# Reshaping a nanobody against a bacterial DNA-binding protein

The target was a DNA-binding protein from Gammaproteobacteria, or possibly one domain of it: MKSVTIEAKTFAEMLGITEGELIFAIKKTGTFKNKTIPQPHEPHKSNNRFLYSDVMRFIESLKDKENR

The starting nanobody was: QVQLVESGGGVVQPGRSLRLSCAASGSIDDFDTLGWYRQAPGKQRELVASIIVGVGITNYADSVKGRFTISRDNSKNTMYLQMNSLKPEDTAVYYCYALSLTLDDVRRVDTDKYWGQGTQVTVSS

Predicted starting complex, target first:
Amino acid sequence: MKSVTIEAKTFAEMLGITEGELIFAIKKTGTFKNKTIPQPHEPHKSNNRFLYSDVMRFIESLKDKENR
Amino acid sequence: QVQLVESGGGVVQPGRSLRLSCAASGSIDDFDTLGWYRQAPGKQRELVASIIVGVGITNYADSVKGRFTISRDNSKNTMYLQMNSLKPEDTAVYYCYALSLTLDDVRRVDTDKYWGQGTQVTVSS
């Protein structure tokens, strides 16, 4: 079965940032709001697709403002 | 089906404040992201402020950080943009914006985007 995927553009739109800002964050820090951004799905085939499950897990992790 | 209606725009002097409102016909809790965009004459529409629904994380354009605040009141089904210390460069049509996710036939996630009609903000002496 094919996994549900999301493009980097759509991921950025969910975060309320541009795709360029997302790519910059990935390259500079690997983080957004102090949480590690998930790796692309199958980067040898495409570097602009993510698993939807990874993206949703990441977004849910942003709720954890007490991650001290 | 979903309608977004802005209000609160106007003409103000530099340094003054305005509060924009965005009323939604559906529940704003059903969207994935809410926000405000603006478009000045001859320029592309740009993101001003956004909030990720459910997690409550906000983002702001660098040009408005510290001056603008996005908020919402779920009991009134309304989103707000408080704009303080207004500058002539803030002159634009301001649009409220909502985004929801869709799953297409090939198991790809895409977005549906909803825009208000726009409200003019003019900062001029």

Residues are numbered sequentially along each chain, without an antibody numbering scheme. All structures and outcomes were computed predictions about the interface, and none was checked by experiment.

The site centered on a target helix carrying E13, M14 and L15, which all three of the nanobody's binding loops (CDRs) touched. On one side, CDR3 ran along target V4, T5 and I6 and reached target Y52. On the other, CDR2 met target K33 and a second helix bearing I59, L62 and K63. Each mutant was compared with the reference, meaning the best design up to that point, and every substitution was made in the nanobody.

## The flanks of the site

I57E+V106M was disfavored by the calculation. In CDR2, I57 had rested against target K33 and L62, while V106 in CDR3 had no lasting partner. The mutant could not be placed reliably. A charge beside the target's leucine may have been costly, though the two substitutions were not tested separately.

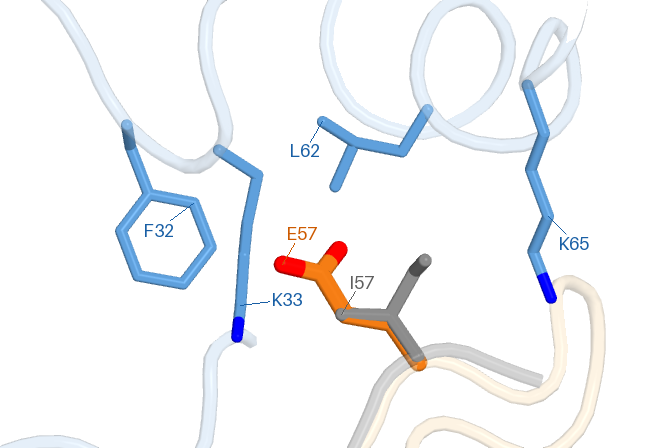
I57E is overlaid on the reference pose near target F32, K33, L62 and K65, with the old side chain gray, the new one orange and target residues blue. Dashes in these pictures mark polar contacts in a single prediction; the description keeps to bonds found in a majority of the models.

The calculation favored I57V+T111I, which became the reference. The smaller V57 still reached target K33 and L62, and position 111 in CDR3 traded a hydrogen bond to target E13 for packing against target T10. Binder L47, S50 and N59 gained contacts on the target's G16–I17 loop, while binder R107 lost its backbone bond to target T5 and binder R108 left target R49. Added packing and less charge repulsion could both have helped.

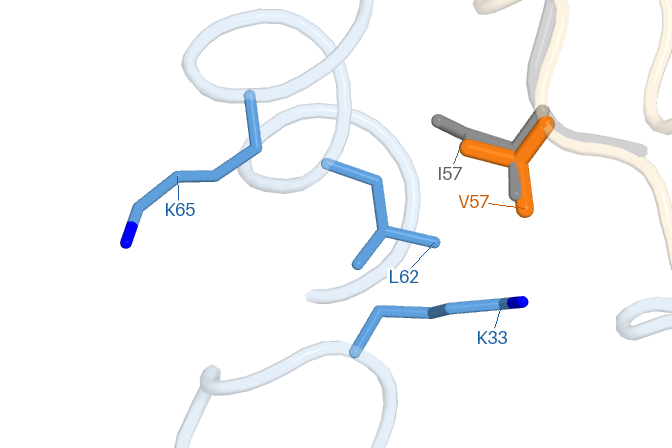
I57V is shown with target K33, L62 and K65.

R107G was favored and carried forward. This CDR3 arginine had been hydrogen-bonded to the backbone of target M1, whereas glycine only grazed target V4. The contacts did not explain the gain, although glycine may have let the loop bend more easily.

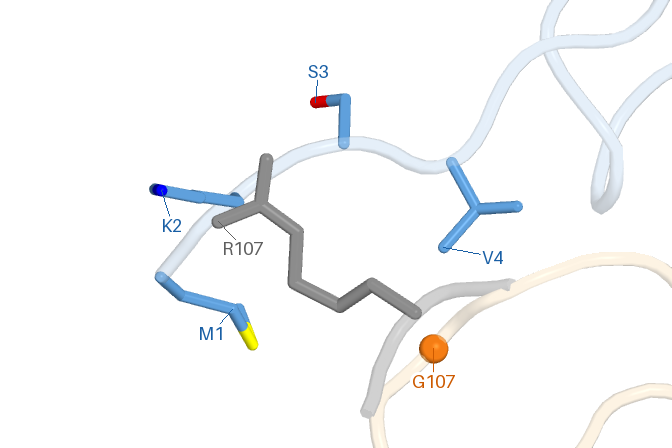
R107G is shown beside target M1, K2, S3 and V4.

## The central helix and its adjoining loop

I52T+K113F was strongly disfavored. Binder I52 in CDR2 had lain against target L15, and K113 in CDR3 had formed a salt bridge with target E13. No dependable pose emerged, perhaps because a hydrophobic contact and a charge pair were disturbed together.

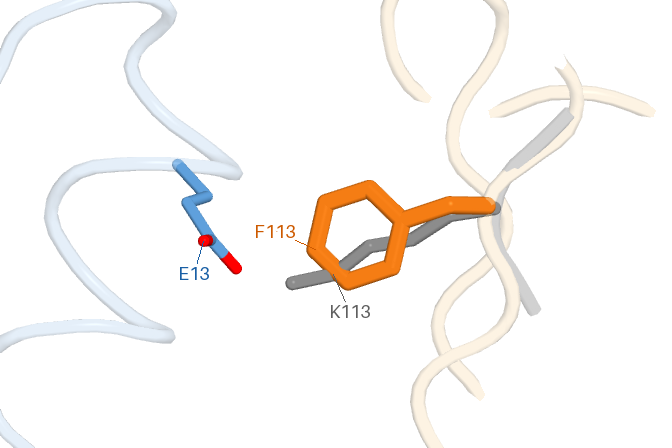
K113F is overlaid on the reference pose beside target E13.

The calculation also strongly disfavored T33N+V55W+N59I. In the reference, T33 of CDR1 bonded to the backbone of target M14, and binder V55 sat against target I59, L62 and K63. Binder N59 hydrogen-bonded to target K33 and the L15 backbone while touching target I17 and F32. The mutant's placement was uncertain, leaving lost hydrogen bonds and crowding by tryptophan as possible causes.

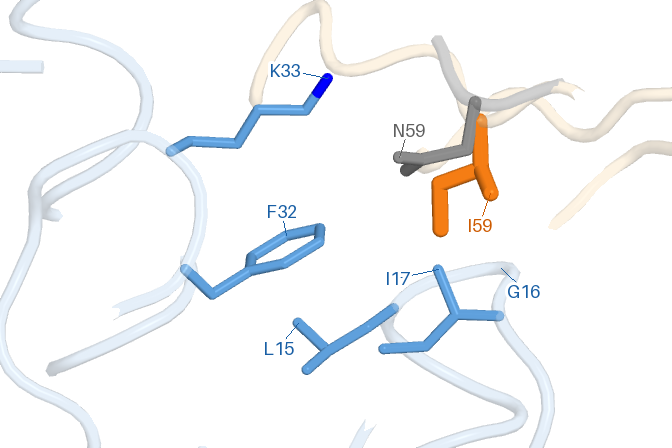
N59I is overlaid on the reference pose among target L15, G16, I17, F32 and K33.

## CDR2 and CDR3 around the central helix

L34V+V57T+T102S was disfavored. Binder positions 34 and 102 had no stable target contact before or after, and T57 touched target K33 as valine had. The contacts offered no explanation, though extra polarity at 57 or altered packing within the nanobody might have mattered.

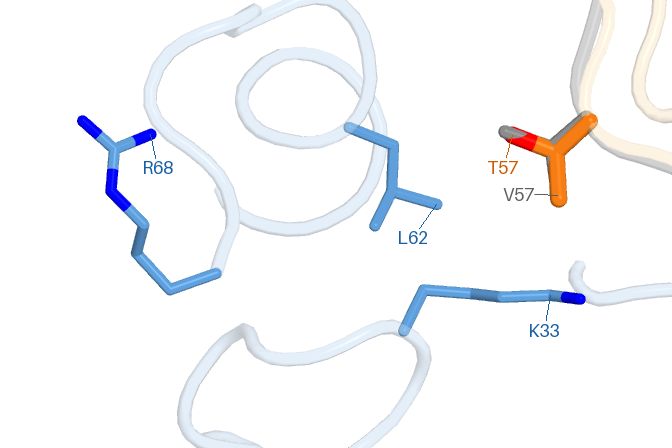
V57T is shown with target K33, L62 and R68.

G54S+L103I+D105R was favored by the calculation, and all three substitutions entered the reference. Binder I103 kept leucine's contacts with target V4 and Y52, S54 only brushed target I59 and K63, and position 105 remained without a steady partner. Binder T33 gained a hydrogen bond to the backbone of target E13, suggesting subtly better seating that no single substitution could be credited with.

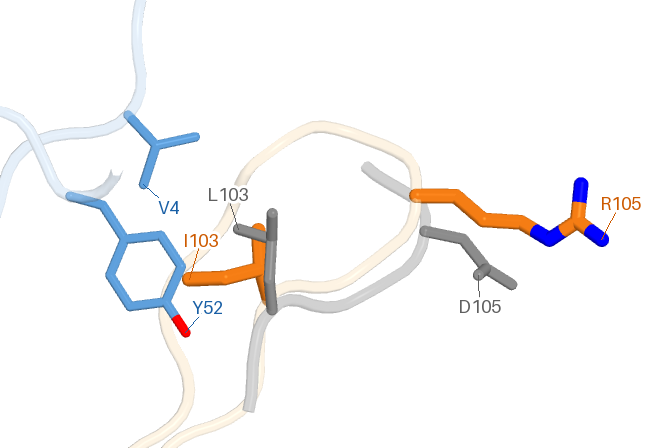
L103I and D105R are shown with target V4 and Y52.

The calculation disfavored S100E+I103L+I111G. Binder E100 made no lasting contact, L103 held target V4 but not Y52, and G111 kept little of the packing on target T10. Despite new contacts elsewhere, binder T33 and S50 lost their bonds to the backbones of target E13 and G16, and framework L47 left target I17. The effects thus seemed to spread beyond CDR3.

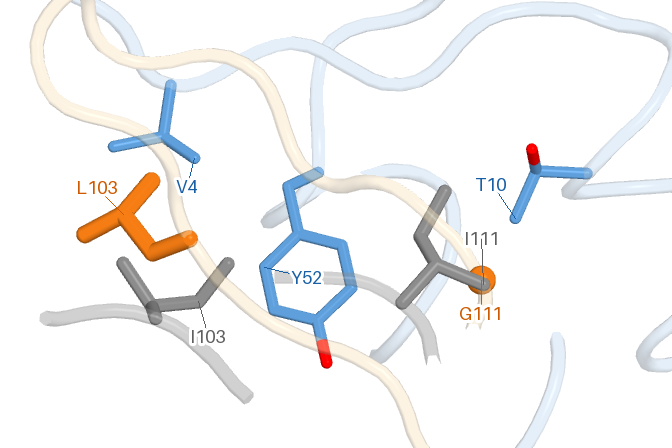
I103L and I111G are shown with target V4, T10 and Y52.

T33I was disfavored. Threonine had hydrogen-bonded to the backbones of target E13 and M14, while isoleucine simply leaned on target M14 and G16. Backbone carbonyls near the end of a helix often lack partners, so a small hydroxyl probably suited this spot better than added hydrocarbon.

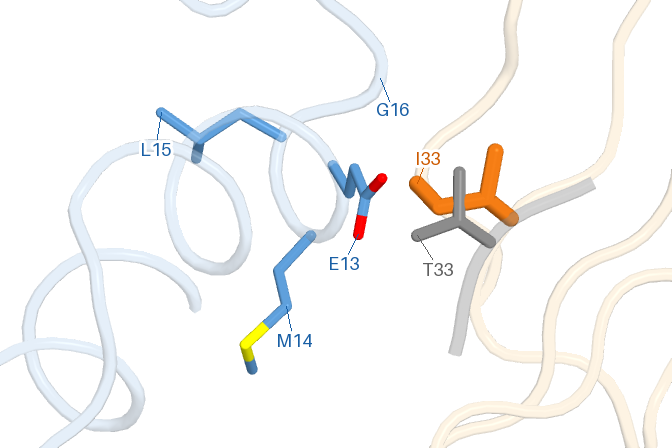
T33I is shown beside target E13, M14, L15 and G16.

T58Y+L101S+K113R came out about level with the reference and was not kept. Binder Y58 preserved the backbone bond to target K33. Binder S101 gave up target M14 but hydrogen-bonded to target Y52, and R113 kept the salt bridge to target E13 while adding a bond to target T10. Binder V109 picked up target V4 and Y52 as I103 released V4, so gains and losses may have cancelled.

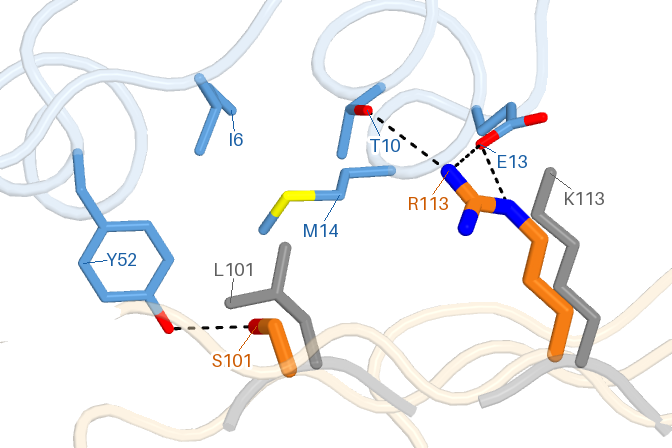
L101S and K113R are shown with target I6, T10, E13, M14 and Y52.

V57W+I103M was heavily disfavored. Binder M103 retained target V4 and Y52. Binder W57 kept target K33 and exchanged target R68 for L62 and K65, even bonding to the L62 backbone, but its CDR2 neighbor V55 lost target I59. The large ring may have made its contacts at the expense of the loop's fit.

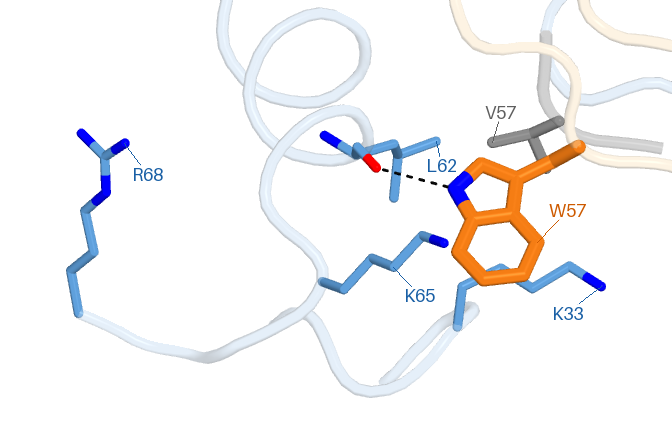
V57W is shown with target K33, L62, K65 and R68.

The calculation disfavored I103E+R105D+I111G. Binder D105 gained a backbone bond to target K2, but E103 lost target Y52 and G111 scarcely reached target T10. Binder T33, L47 and S50 lost the same contacts as in the earlier I111G mutant. Both a charge on a hydrophobic patch and the missing side chain at 111 were plausible costs.

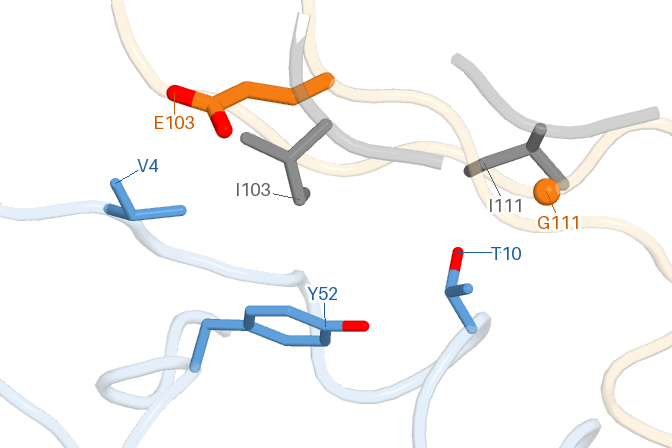
I103E and I111G are shown with target V4, T10 and Y52.

## The helix face from target T10 to L15

D32I+I52W was strongly disfavored. In CDR1, D32 had only skimmed target M14, whereas binder I52 had been seated on target L15. The mutant gave no trustworthy pose, so crowding by tryptophan in the middle of the interface remained an inference.

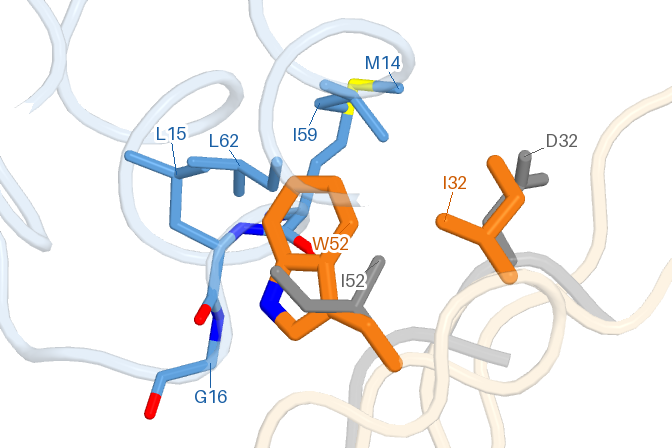
I52W and D32I are overlaid on the reference pose near target M14, L15, G16, I59 and L62.

I103S+I111Y was disfavored by a wide margin. Binder Y111 lay against target T10 and E13, but S103 no longer held target V4 or Y52. Binder T33, L47 and S50 again lost contacts with target E13, I17 and G16, respectively. Serine was probably too small and polar for its patch, and tyrosine may also have altered the seating.

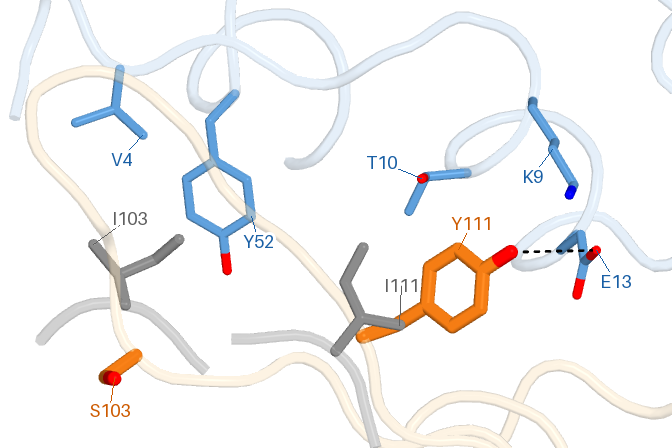
I111Y and I103S are shown with target V4, K9, T10, E13 and Y52.

The calculation strongly disfavored T33L+I52W. Binder L33 lost threonine's hydrogen bonds, and W52 left target L15 for target M14, M56 and I59. The pose shifted, with binder V55 and V57 gaining contacts on the second helix while L47 and S50 came away from the target's G16–I17 loop. The original arrangement apparently could not accommodate this larger pair.

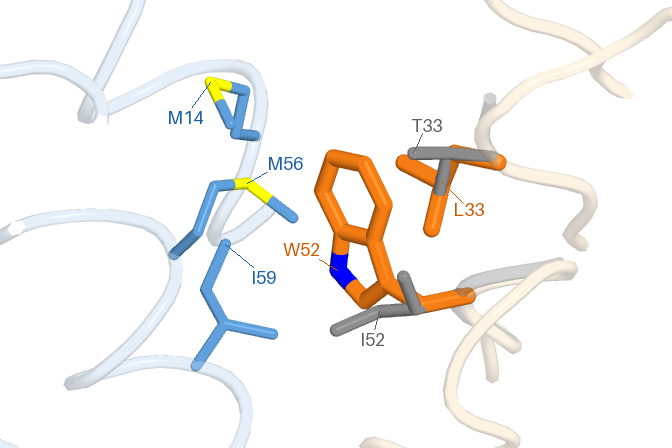
I52W and T33L are shown near target M14, M56 and I59, with the reference nanobody overlaid on the new pose.

## The target's strand and Y52 patch

V109A+K113Y was neither favored nor disfavored, and the reference stood. Binder A109 only brushed target T5 and I6, where valine had packed against I6. Binder Y113 replaced the salt bridge to target E13 with a hydrogen bond and packing. It also removed a positive charge near target K9, which may have offset the losses.

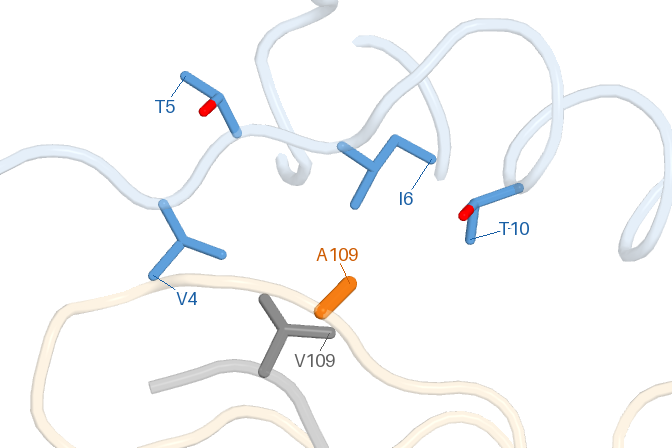
V109A is shown with target V4, T5, I6 and T10.

I103F was disfavored by the calculation. Phenylalanine still touched target V4 and Y52, but binder L101 lost target Y52 and binder V109 lost target I6. The ring seemed to displace its CDR3 neighbors from their shared patch.

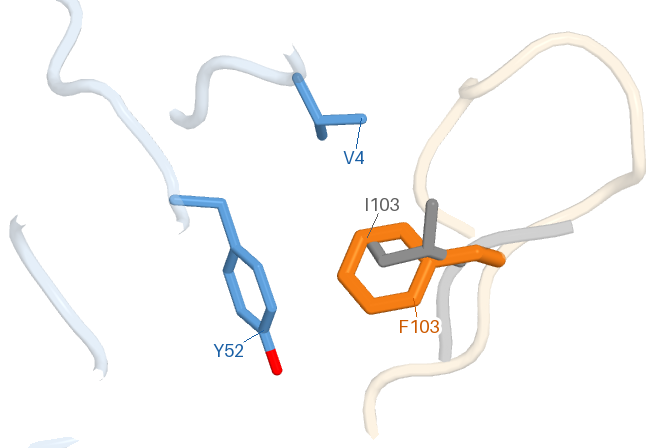
I103F is shown with target V4 and Y52.

V109L made no appreciable difference and was not adopted. Leucine kept target I6 and added target Y52, while binder L101 gained target T10. Together with the alanine mutant, this suggested some tolerance for size at 109.

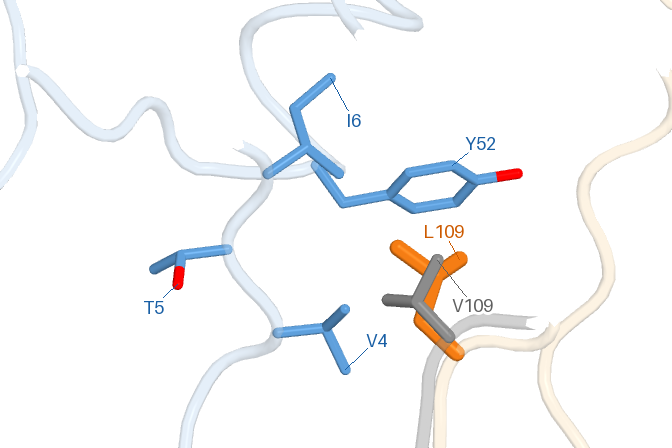
V109L is shown with target V4, T5, I6 and Y52.

The calculation disfavored T58S+L101F+G107S. Binder S58 kept the backbone bond to target K33, and S107 only grazed target K2 and V4. Binder F101 held target M14 but lost Y52, which binder V109 picked up, and binder T33 lost its bond to target E13. A poorly fitting ring at 101 was one possible cause, but it was not tested alone.

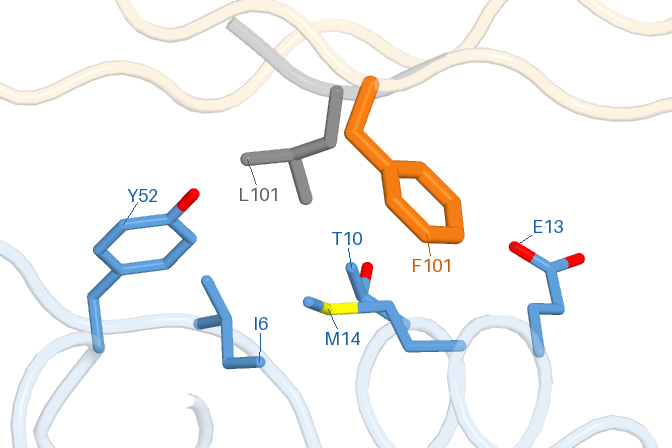
L101F is shown with target I6, T10, E13, M14 and Y52.

## The interface as a whole

The best design combined G54S+I57V+L103I+D105R+R107G+T111I. The calculation strongly favored it over the starting nanobody, and its interface was predicted with confidence.

Its sequence was: QVQLVESGGGVVQPGRSLRLSCAASGSIDDFDTLGWYRQAPGKQRELVASIIVSVGVTNYADSVKGRFTISRDNSKNTMYLQMNSLKPEDTAVYYCYALSLTIDRVGRVDIDKYWGQGTQVTVSS

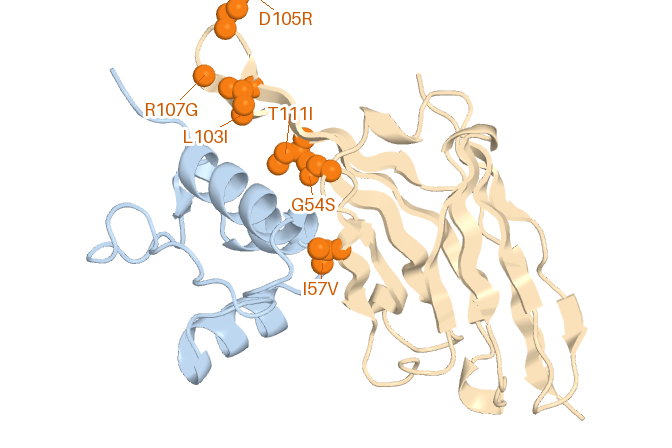
The final complex is shown with the target pale blue, the nanobody pale orange and the side chains that differ from the start as orange spheres.

At the center, the predictions favored small polar side chains that could bond to the target's backbone: binder T33 to target E13 and M14, and binder S50 to target G16. Around them, they favored medium-sized aliphatic residues, with binder I52 on target L15, V55 on target I59 and K63, V57 on target K33, I103 on target V4 and Y52, and I111 on target T10. Binder L47 and N59 covered target I17, and glycine was preferred to arginine at 107.

The predictions left more freedom at binder positions 58 and 109, and accepted serine at 101 and arginine or tyrosine at 113 in mutants that still engaged target Y52 and E13, respectively. They argued against hydrophobic replacements for T33, aromatic rings at 52, 55, 57, 101, 103 or 111, acidic residues at 57 or 103, and glycine at 111. Of these warnings, only T33I and I103F rested on single substitutions. Overall, the predictions favored side chains that fitted without disturbing their neighbors' contacts.